A tryptophan lay at the heart of the site on MobB, the molybdopterin-guanine dinucleotide biosynthesis protein of Pseudomonadota. Its backbone paired with the first strand of a 75-residue minibinder, and both binder helices gathered around it.

Target sequence: MNTPDNTAGQPPEKSPRVFGFSGTSGSGKTTLVEQVIPRLIARGWKVSLIKHAHHGFDLDTPGKDSYRHREAGCGEVMVTCGSRWALMHELRNEAEPSLAEHLARFAPCDLVLVEGFKQEAIPKIEVYRAANGKAPLYPENTHIVAVATDSPVQTTLPVLDVNDAEAVAAFVMDYFKHPQR

Starting binder: GAADRPPRRVEVLVAYRLPPGATSVDFDAIGAFVEEALREAGLDDPDNEVTVYTNEYAPDEPLPDPAEMRERLRR

Modelled complex:
């Protein structure tokens, strides 16, 4: 029994664990992700998040507490504000990078959370609230490995309390502690 | 012309530090920050395809040097 922590063979440190959150609009998916991240960080995990926007961002009411730092260079701009900065870069006219290529571009981390990449074949939790009035995703999406919900559901998948971000964070961490051979 | 080009594809790398004692990340504030950065760069065209990567840091953790992260974006 010599497989604790999967240290044998020294797995590539450049390939972080990847886990998704899915849910229909109004399900509370974003709120849950906001609450899960600090709990993972408190447990010592380095966490990154990937979001994809199909139609651009809503520009109606931007925040204004920014301190700006600009650098010369086409399509590269850095904006800073106290506890954060953003660096943007226009991609060349090549094919969209694969998920693996995206992951290789960031600082080393233990876990990448993915929000909004509905078609990616990654393990994910569905966030479901019956009051939202929309059908759950898990009957049709085989990559959903658990349901975080406030409602009764008919499933053999693990069911988590959507209002218990600690339990959800624990599930995500435990998901990666018991790899199959 | 720009009008004849396919939609531009943009990567936005964000590093942020959680406030001490935070139980939640403020995604609305991060989103507003990203929108401002896109507008500043002239990349806020609604037809552009944007992928946002955020790196989250503990309250006492130093943020990474953006110059080093730029090299990662350039491959």
């Amino acid at each position: 029994m010599n497989t604790p922590d999967n240290t044998a063979g020294q797995p590539p440190e450049k390939s972080p664990r990847v886990f998704g959150f899915s849910g229909t609009s109004g399900s509370g998916k974003t709120t849950l992700v906001e609450q899960v991240i600090p709990r993972l960080i408190a447990r010592g995990w380095k966490v990154s998040l990937i979001k994809h926007a199909h139609h651009g961002f809503d520009l109606d009411t931007p925040g204004k507490d920014s301190y700006r730092h600009r650098e010369a260079g086409c399509g590269e701009v850095m904006v800073t504000c106290g506890s954060r900065w953003a660096l943007m870069h226009e991609l060349r006219n090549e094919a969209e990078p694969s998920l693996a290529e995206h992951l290789a571009r960031f600082a080393p981390c233990d876990l990448v959370l993915v929000e909004g990449f509905k078609q990616e074949a990654i393990p994910k939790i569905e966030v479901y609230r019956a009051a939202n009035g929309k059908a759950p995703l898990y009957p049709e999406n085989t990559h959903i490995v658990a349901v975080a919900t406030d409602s009764p559901v008919q499933t053999t998948l693990p069911v988590l309390d959507v209002n218990d971000a600690e339990a959800v964070a624990a599930f995500v961490m435990d998901y990666f502690k018991h790899p199959q051979r | 012309g720009a009008a004849d080009r396919p939609p531009r594809r943009v990567e936005v790398l964000v590093a942020y530090r959680l406030p001490p004692g935070a139980t939640s990340v403020d995604f609305d504030a991060i989103g507003a920050f990203v929108e401002e950065a896109l507008r500043e760069a002239g990349l806020d065209d609604p037809d552009n395809e944007v992928t946002v990567y955020t790196n989250e840091y503990a309250p006492d953790e130093p943020l990474p040097d953006p110059a080093e992260m730029r090299e990662r974006l350039r491959r």

That tryptophan, W85, belonged to one of two target strands engaged by the binder's strands; the other ran from V47 to H52. Every structure and every effect on binding described here was predicted by computation, not measured. Each mutant was made from the incumbent, the best binder up to that point.

## Mutant 1: R17N+E56K

Binder strand residues R17 and E56 made backbone hydrogen bonds with target S83 and V47, respectively, and E56 also touched I37 and S48. Predicted affinity held steady, and the incumbent stayed. K56 lost the S48 contact, but both backbone bonds survived, which probably explained the tolerance: such bonds need no particular side chain.

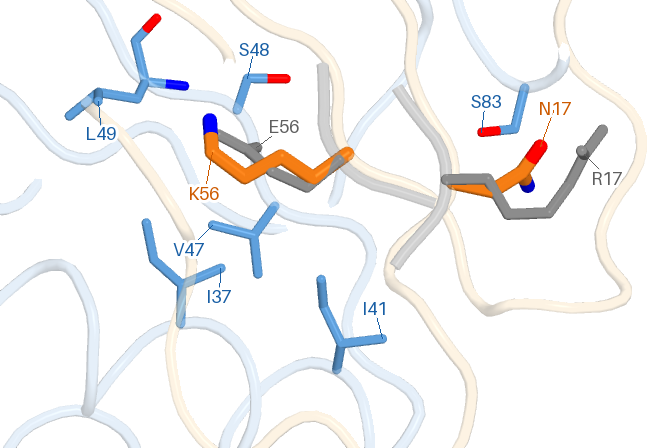
E56K and R17N near target I37, V47, S48 and S83, with old side chains in gray, new ones in orange and target residues in blue. Each close-up shows one of several predicted models, with close polar atoms joined by dashes; a bond that most other predictions lack is treated as absent in the text.

## Mutant 2: A58L+R72Y

The binder's loop residue A58 grazed target I41, while R72, in the second helix, lay against target R105 and F106 and hydrogen-bonded to the F106 backbone. The result was a predicted loss. L58 found no stable partner, and Y72 engaged only R105. Losing the hold on F106 may have mattered, although binder residues 18, 23 and 25 also shed contacts.

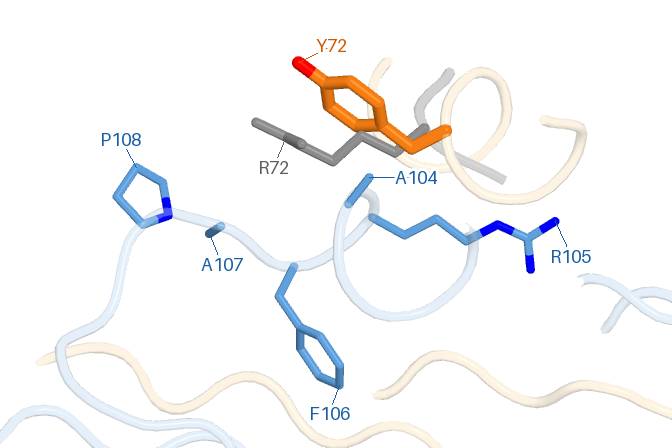
R72Y beside target R105, F106 and A107.

## Mutant 3: L63A+R72I

Binder L63 rested on target R84 and W85 from a loop, and R72 held target R105 and F106. Predicted affinity fell. A63 scarcely reached W85, and I72, whose side chain cannot donate a hydrogen bond, kept only R105. Either shortening could have been responsible.

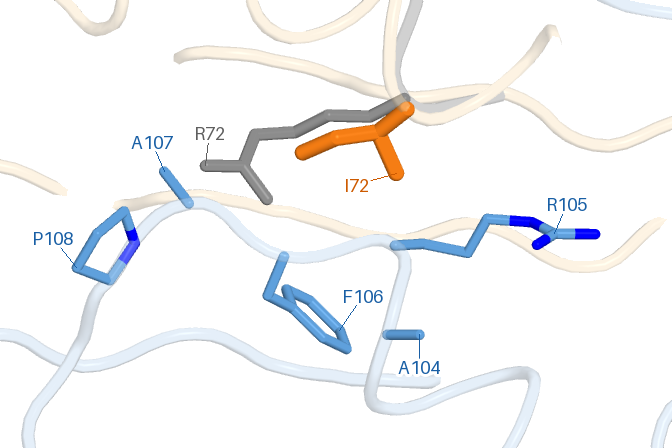
R72I beside target R105, F106 and A107.

## Mutant 4: E11L+E35Q

On the binder's first strand, E11 formed a salt bridge with target R105 and touched L91. In the first helix, E35 contacted target F57, L59 and the D58 backbone. Predicted affinity rose, and this mutant became the incumbent. L11 lay against L91 and R105, retaining the backbone bond to target H89, while Q35 kept only L59. The salt bridge thus appeared dispensable, perhaps because leucine suited L91 and the hydrocarbon stem of R105, though neither mutation was tested alone.

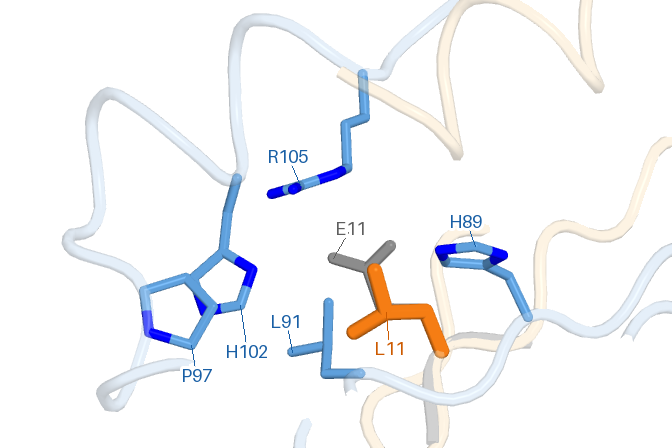
E11L among target H89, L91 and R105.

## Mutant 5: Y53L+L73Y

Y53, on the binder's second strand, touched target I50, R105 and F106 and hydrogen-bonded to H102. L73, in the second helix, sat against target L87 and H89. The pair brought a predicted loss. L53 touched only H102 and F106, and Y73 met H89 and R105 but left L87. The larger, more polar tyrosine may have fitted poorly at position 73, but the two effects could not be separated.

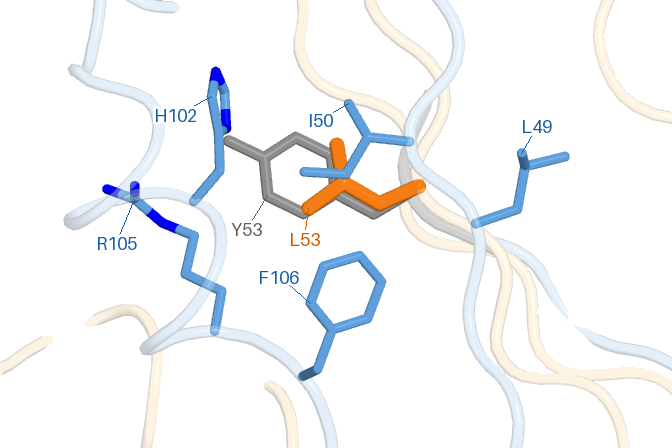
Y53L facing target I50, H102, R105 and F106.

## Mutant 6: S24R+F33L

Binder loop residue S24 only brushed target E34, Q35 and P38. F33, in the first helix, covered target V79, C81, R84, W85 and A86. A predicted gain made this mutant the incumbent. R24 lay along target E34 and Q35, forming a salt bridge with E34, while L33 exchanged C81 for Y67 and kept the other partners. A flexible aliphatic side chain plausibly suited this largely nonpolar patch, although its share of the gain was unknown.

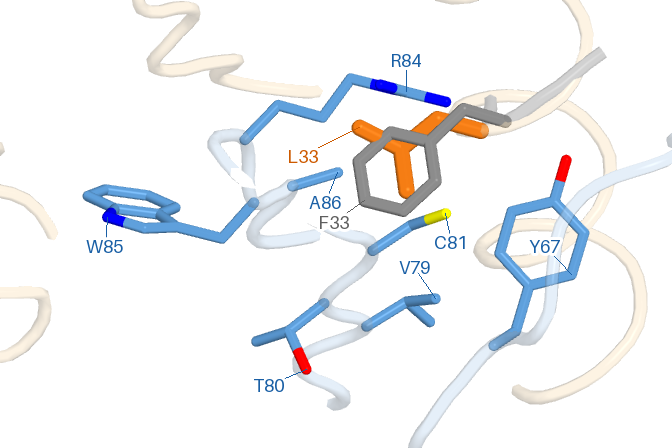
F33L against target Y67, V79, R84, W85 and A86.

## Mutant 7: L13M+Y53L

On the binder's first strand, L13 leaned on target W85 and paired with the L87 backbone; Y53 still hydrogen-bonded to target H102. Predicted affinity rose, and both mutations were carried forward. M13 preserved its predecessor's contacts, and L53 settled against I50, R105 and F106, so the H102 bond seemed unnecessary. Because Y53L had also appeared in mutant 5, the opposite outcomes probably reflected its partner mutation or the changed background.

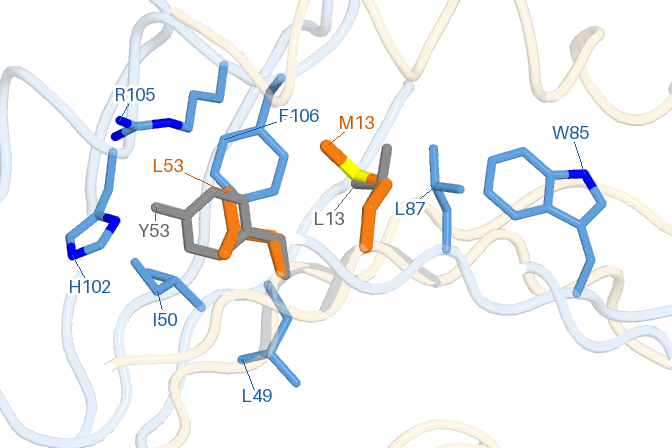
Y53L and L13M with target I50, W85, L87, R105 and F106.

## Mutant 8: L11A+V52D

Binder L11 touched target L91 and R105, while V52, on the second strand, paired with target K51 and contacted F57. Predicted affinity fell steeply, and the mutant could not be placed reliably on the target. Alanine removed nonpolar surface, and aspartate, a poor strand former, put a charge where valine had met an aromatic ring. Either could have undermined the interface.

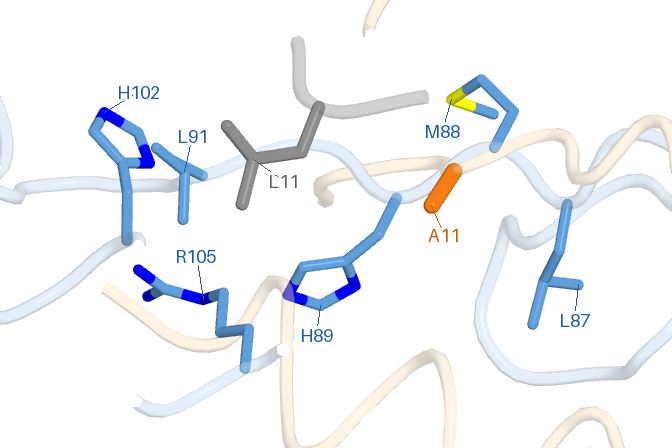
L11A, laid onto the incumbent's pose, near target H89, L91 and R105.

## Mutant 9: R9W+F27K

R9, on the binder's first strand, contacted target L91, E96 and the E94 backbone. F27, in the first helix, nestled among target T30, V33, E34, I37, L49 and F57. The predicted loss was large, and no dependable binding geometry emerged. Placing a charged lysine in that mostly hydrophobic pocket was a likely cause, though the bulky tryptophan may have contributed.

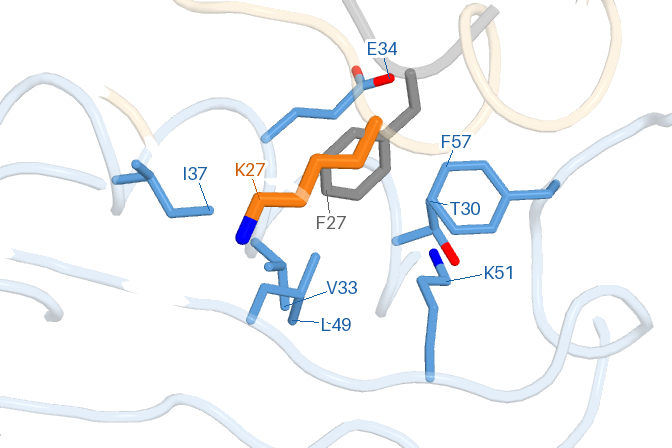
F27K, laid onto the incumbent's pose, among target V33, I37, L49 and F57.

## Mutant 10: L33V+L53E

Binder L33 spanned target Y67, V79, R84, W85 and A86, and L53 met target I50, R105 and F106. Predicted affinity fell. V33 reached only V79 and A86, whereas E53 gained a hydrogen bond to H102 and a salt bridge with R105. These polar contacts apparently did not repay the lost packing or the cost of stripping water from glutamate.

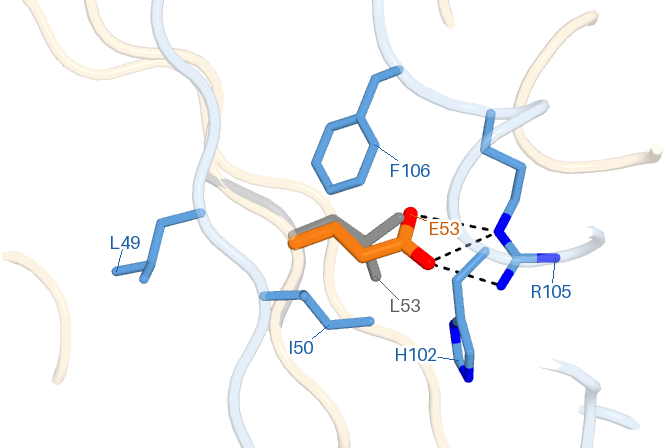
L53E facing target I50, H102, R105 and F106.

## Mutant 11: L33W+Q35W

Both positions lay in the binder's first helix, L33 on the patch around target W85 and Q35 against target L59. A predicted loss followed. W35 kept L59, but W33 no longer touched target Y67, and neighbouring binder residues E36 and E40 lost Y67 and H69, respectively. The added bulk may have disturbed the seating of the helix.

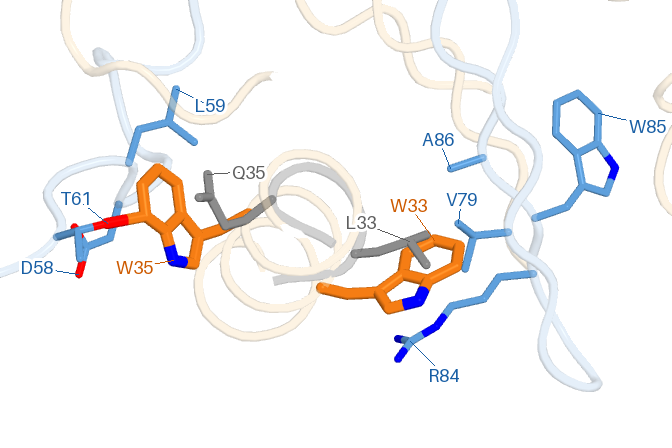
L33W and Q35W with target L59, V79, R84 and W85.

## Mutant 12: R74Y+R75M

At the binder's C-terminus, R74 formed a salt bridge with target E76, and R75 hydrogen-bonded to the backbone of target A104. Predicted affinity was essentially unchanged, so neither mutation was kept. Y74 hydrogen-bonded to E76 and touched H89, and M75 rested on A104. One set of contacts seemed to substitute for the other.

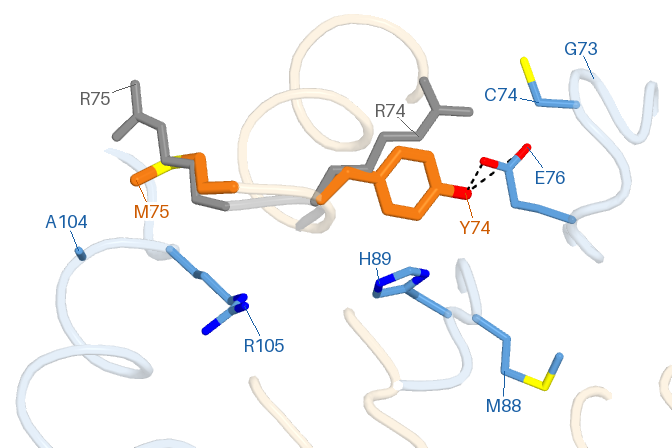
R74Y and R75M near target E76, H89 and A104.

## Mutant 13: I30R+N55G

I30, in the binder's first helix, touched target F57, and N55, on the second strand, hydrogen-bonded to target S48. Together the mutations gave a predicted loss. Both new residues made only glancing contact, and binder L33 withdrew from V79 and W85. A charge beside F57 and a flexible glycine within a strand were both plausible liabilities.

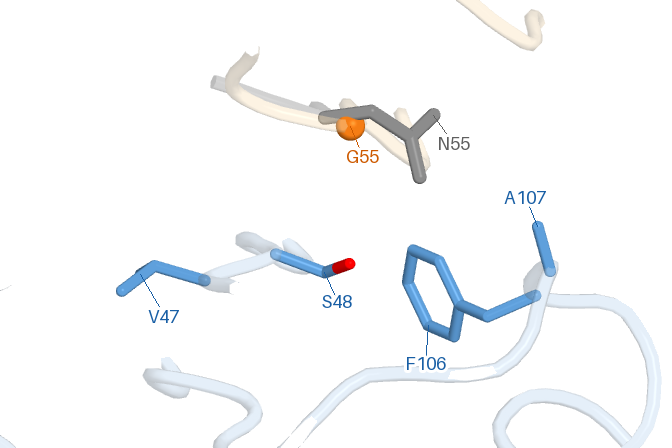
N55G beside target V47 and S48.

## Mutant 14: R8K+A32Q

Binder R8, on the first strand, formed a salt bridge with target E90 but sat near the like charge of R92. A32, in the first helix, skimmed target T61, G63 and Y67. There was little predicted change, and the incumbent stood. K8 nearly lost E90, while Q32 reached G63. These contacts were probably minor, or their effects cancelled.

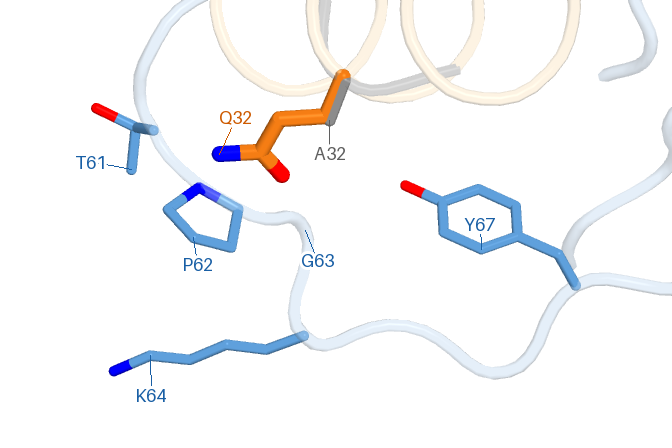
A32Q near target T61, G63 and Y67.

## Mutant 15: R9M+V52T

Binder R9 touched target L91 and E96 and hydrogen-bonded to the E94 backbone; V52 lay against target F57. Predicted affinity fell sharply. The binder shifted, and although both positions kept their strand pairing, M9 lost E94 and T52 lost F57. Binder I30, M13 and L33 shed contacts too. Threonine resembles valine in shape, so its polarity may have been at fault, but the loss of R9 was an equally possible cause.

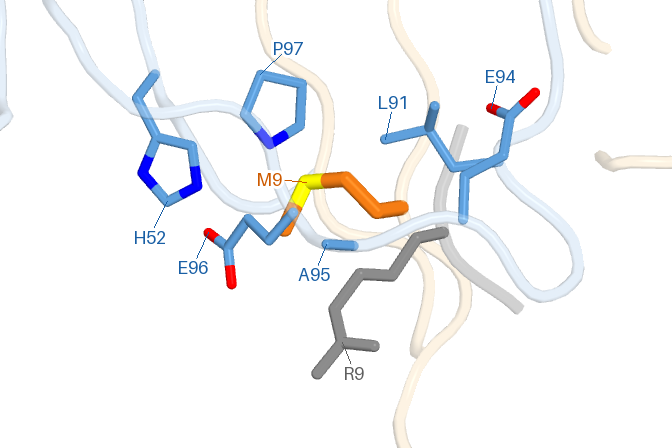
R9M beside target L91, E94 and E96.

## Mutant 16: L33E+D65S

Binder L33 occupied the patch around target V79 and W85, whereas loop residue D65 hardly reached W85. The outcome was a large predicted loss. S65 remained as marginal as before, but E33 traded all of leucine's packing for a salt bridge with target R84. This pointed to position 33, where charge pairing seemed a poor substitute for nonpolar contact.

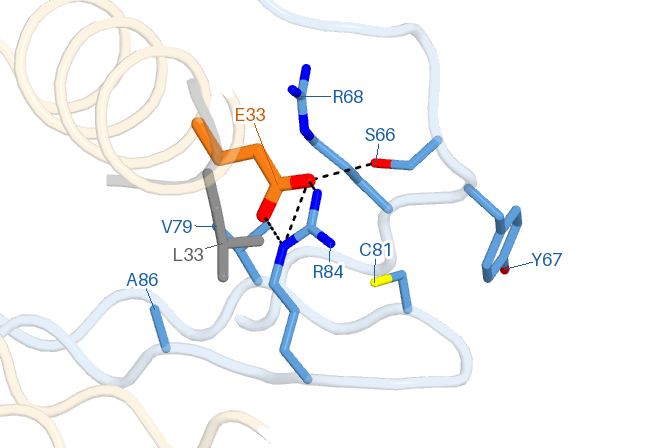
L33E among target Y67, V79, R84 and A86.

## Mutant 17: R24A+Q35R

Binder R24 formed a salt bridge with target E34, and binder Q35 touched target L59. Predicted affinity stayed level, leaving the incumbent in place. A24 still contacted E34 without the bridge, while R35 extended to target T61 and P62 and hydrogen-bonded to the L59 backbone. Either the bridge was worth little or the new contacts compensated.

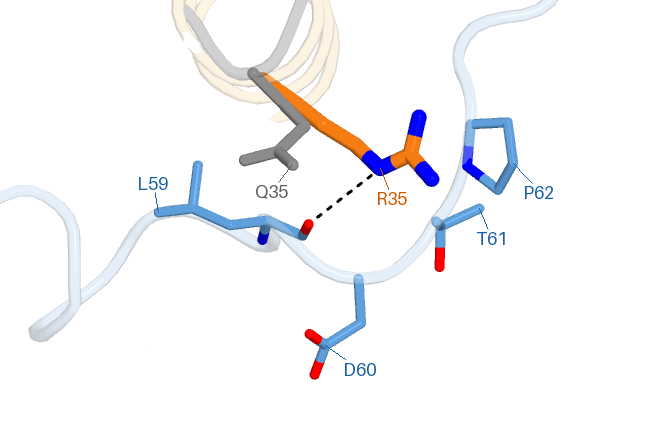
Q35R along target L59, T61 and P62.

## Mutant 18: Y16Q+L63I

Y16, on the binder's first strand, lay against target R84, and L63 touched both R84 and W85. Neither a predicted gain nor a loss was evident, and the mutations were not kept. Q16 held R84 and added a hydrogen bond, while I63 retained only W85. Both target residues remained engaged, which may have sufficed.

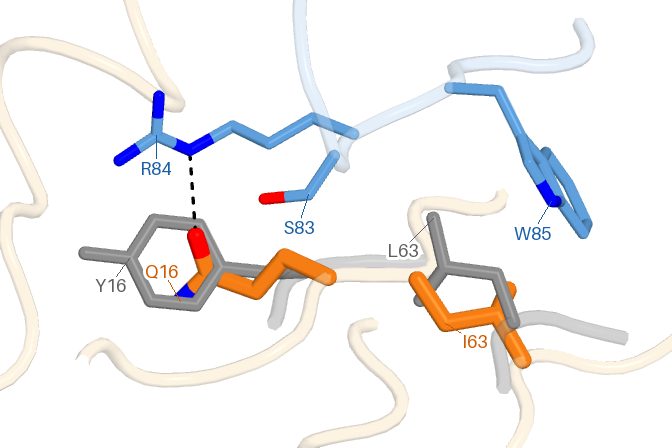
L63I and Y16Q around target S83, R84 and W85.

## What the predictions favored

The best design was mutant 7, which carried E11L+L13M+S24R+F33L+E35Q+Y53L. Its predicted affinity stood far above that of the starting binder, and its interface was modelled with confidence.

Final binder: GAADRPPRRVLVMVAYRLPPGATRVDFDAIGALVQEALREAGLDDPDNEVTVLTNEYAPDEPLPDPAEMRERLRR

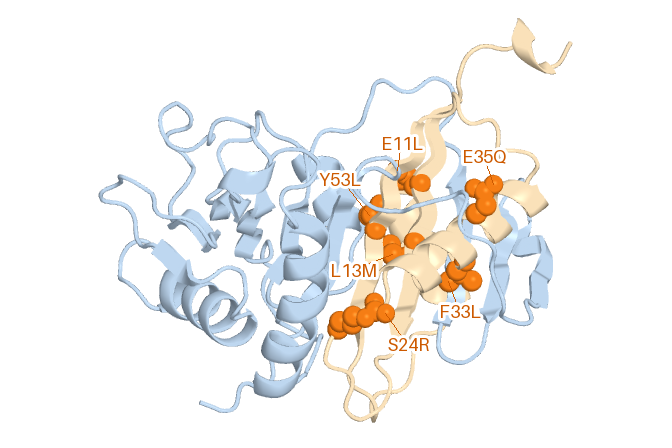
The whole final complex, with the target in pale blue, the binder in pale orange and side chains that differ from the start as orange spheres.

The predictions favored a binder that paired backbones with both target strands, through positions 9 to 17 and 50 to 56, and covered the neighbouring surfaces with nonpolar side chains. Since mutations came in pairs, individual preferences remained inferences. The best supported was leucine at binder position 33, against target V79 and W85; mutants with smaller, larger or charged residues there all fared worse. Elsewhere, the favored binder placed aromatic F27 among target V33, I37 and L49, aliphatic I30 and V52 on target F57, M13 on target W85, and L11 and L53 beside target R105. It also kept R9, N55 and R72, whose side chains hydrogen-bonded to the target.

Binder positions 8, 16, 17, 24, 32, 35, 56, 74 and 75 each tolerated a substitution. The changes to avoid were charge at positions 27, 30 or 33, polarity at 52, and the sacrifice of close nonpolar packing for a salt bridge.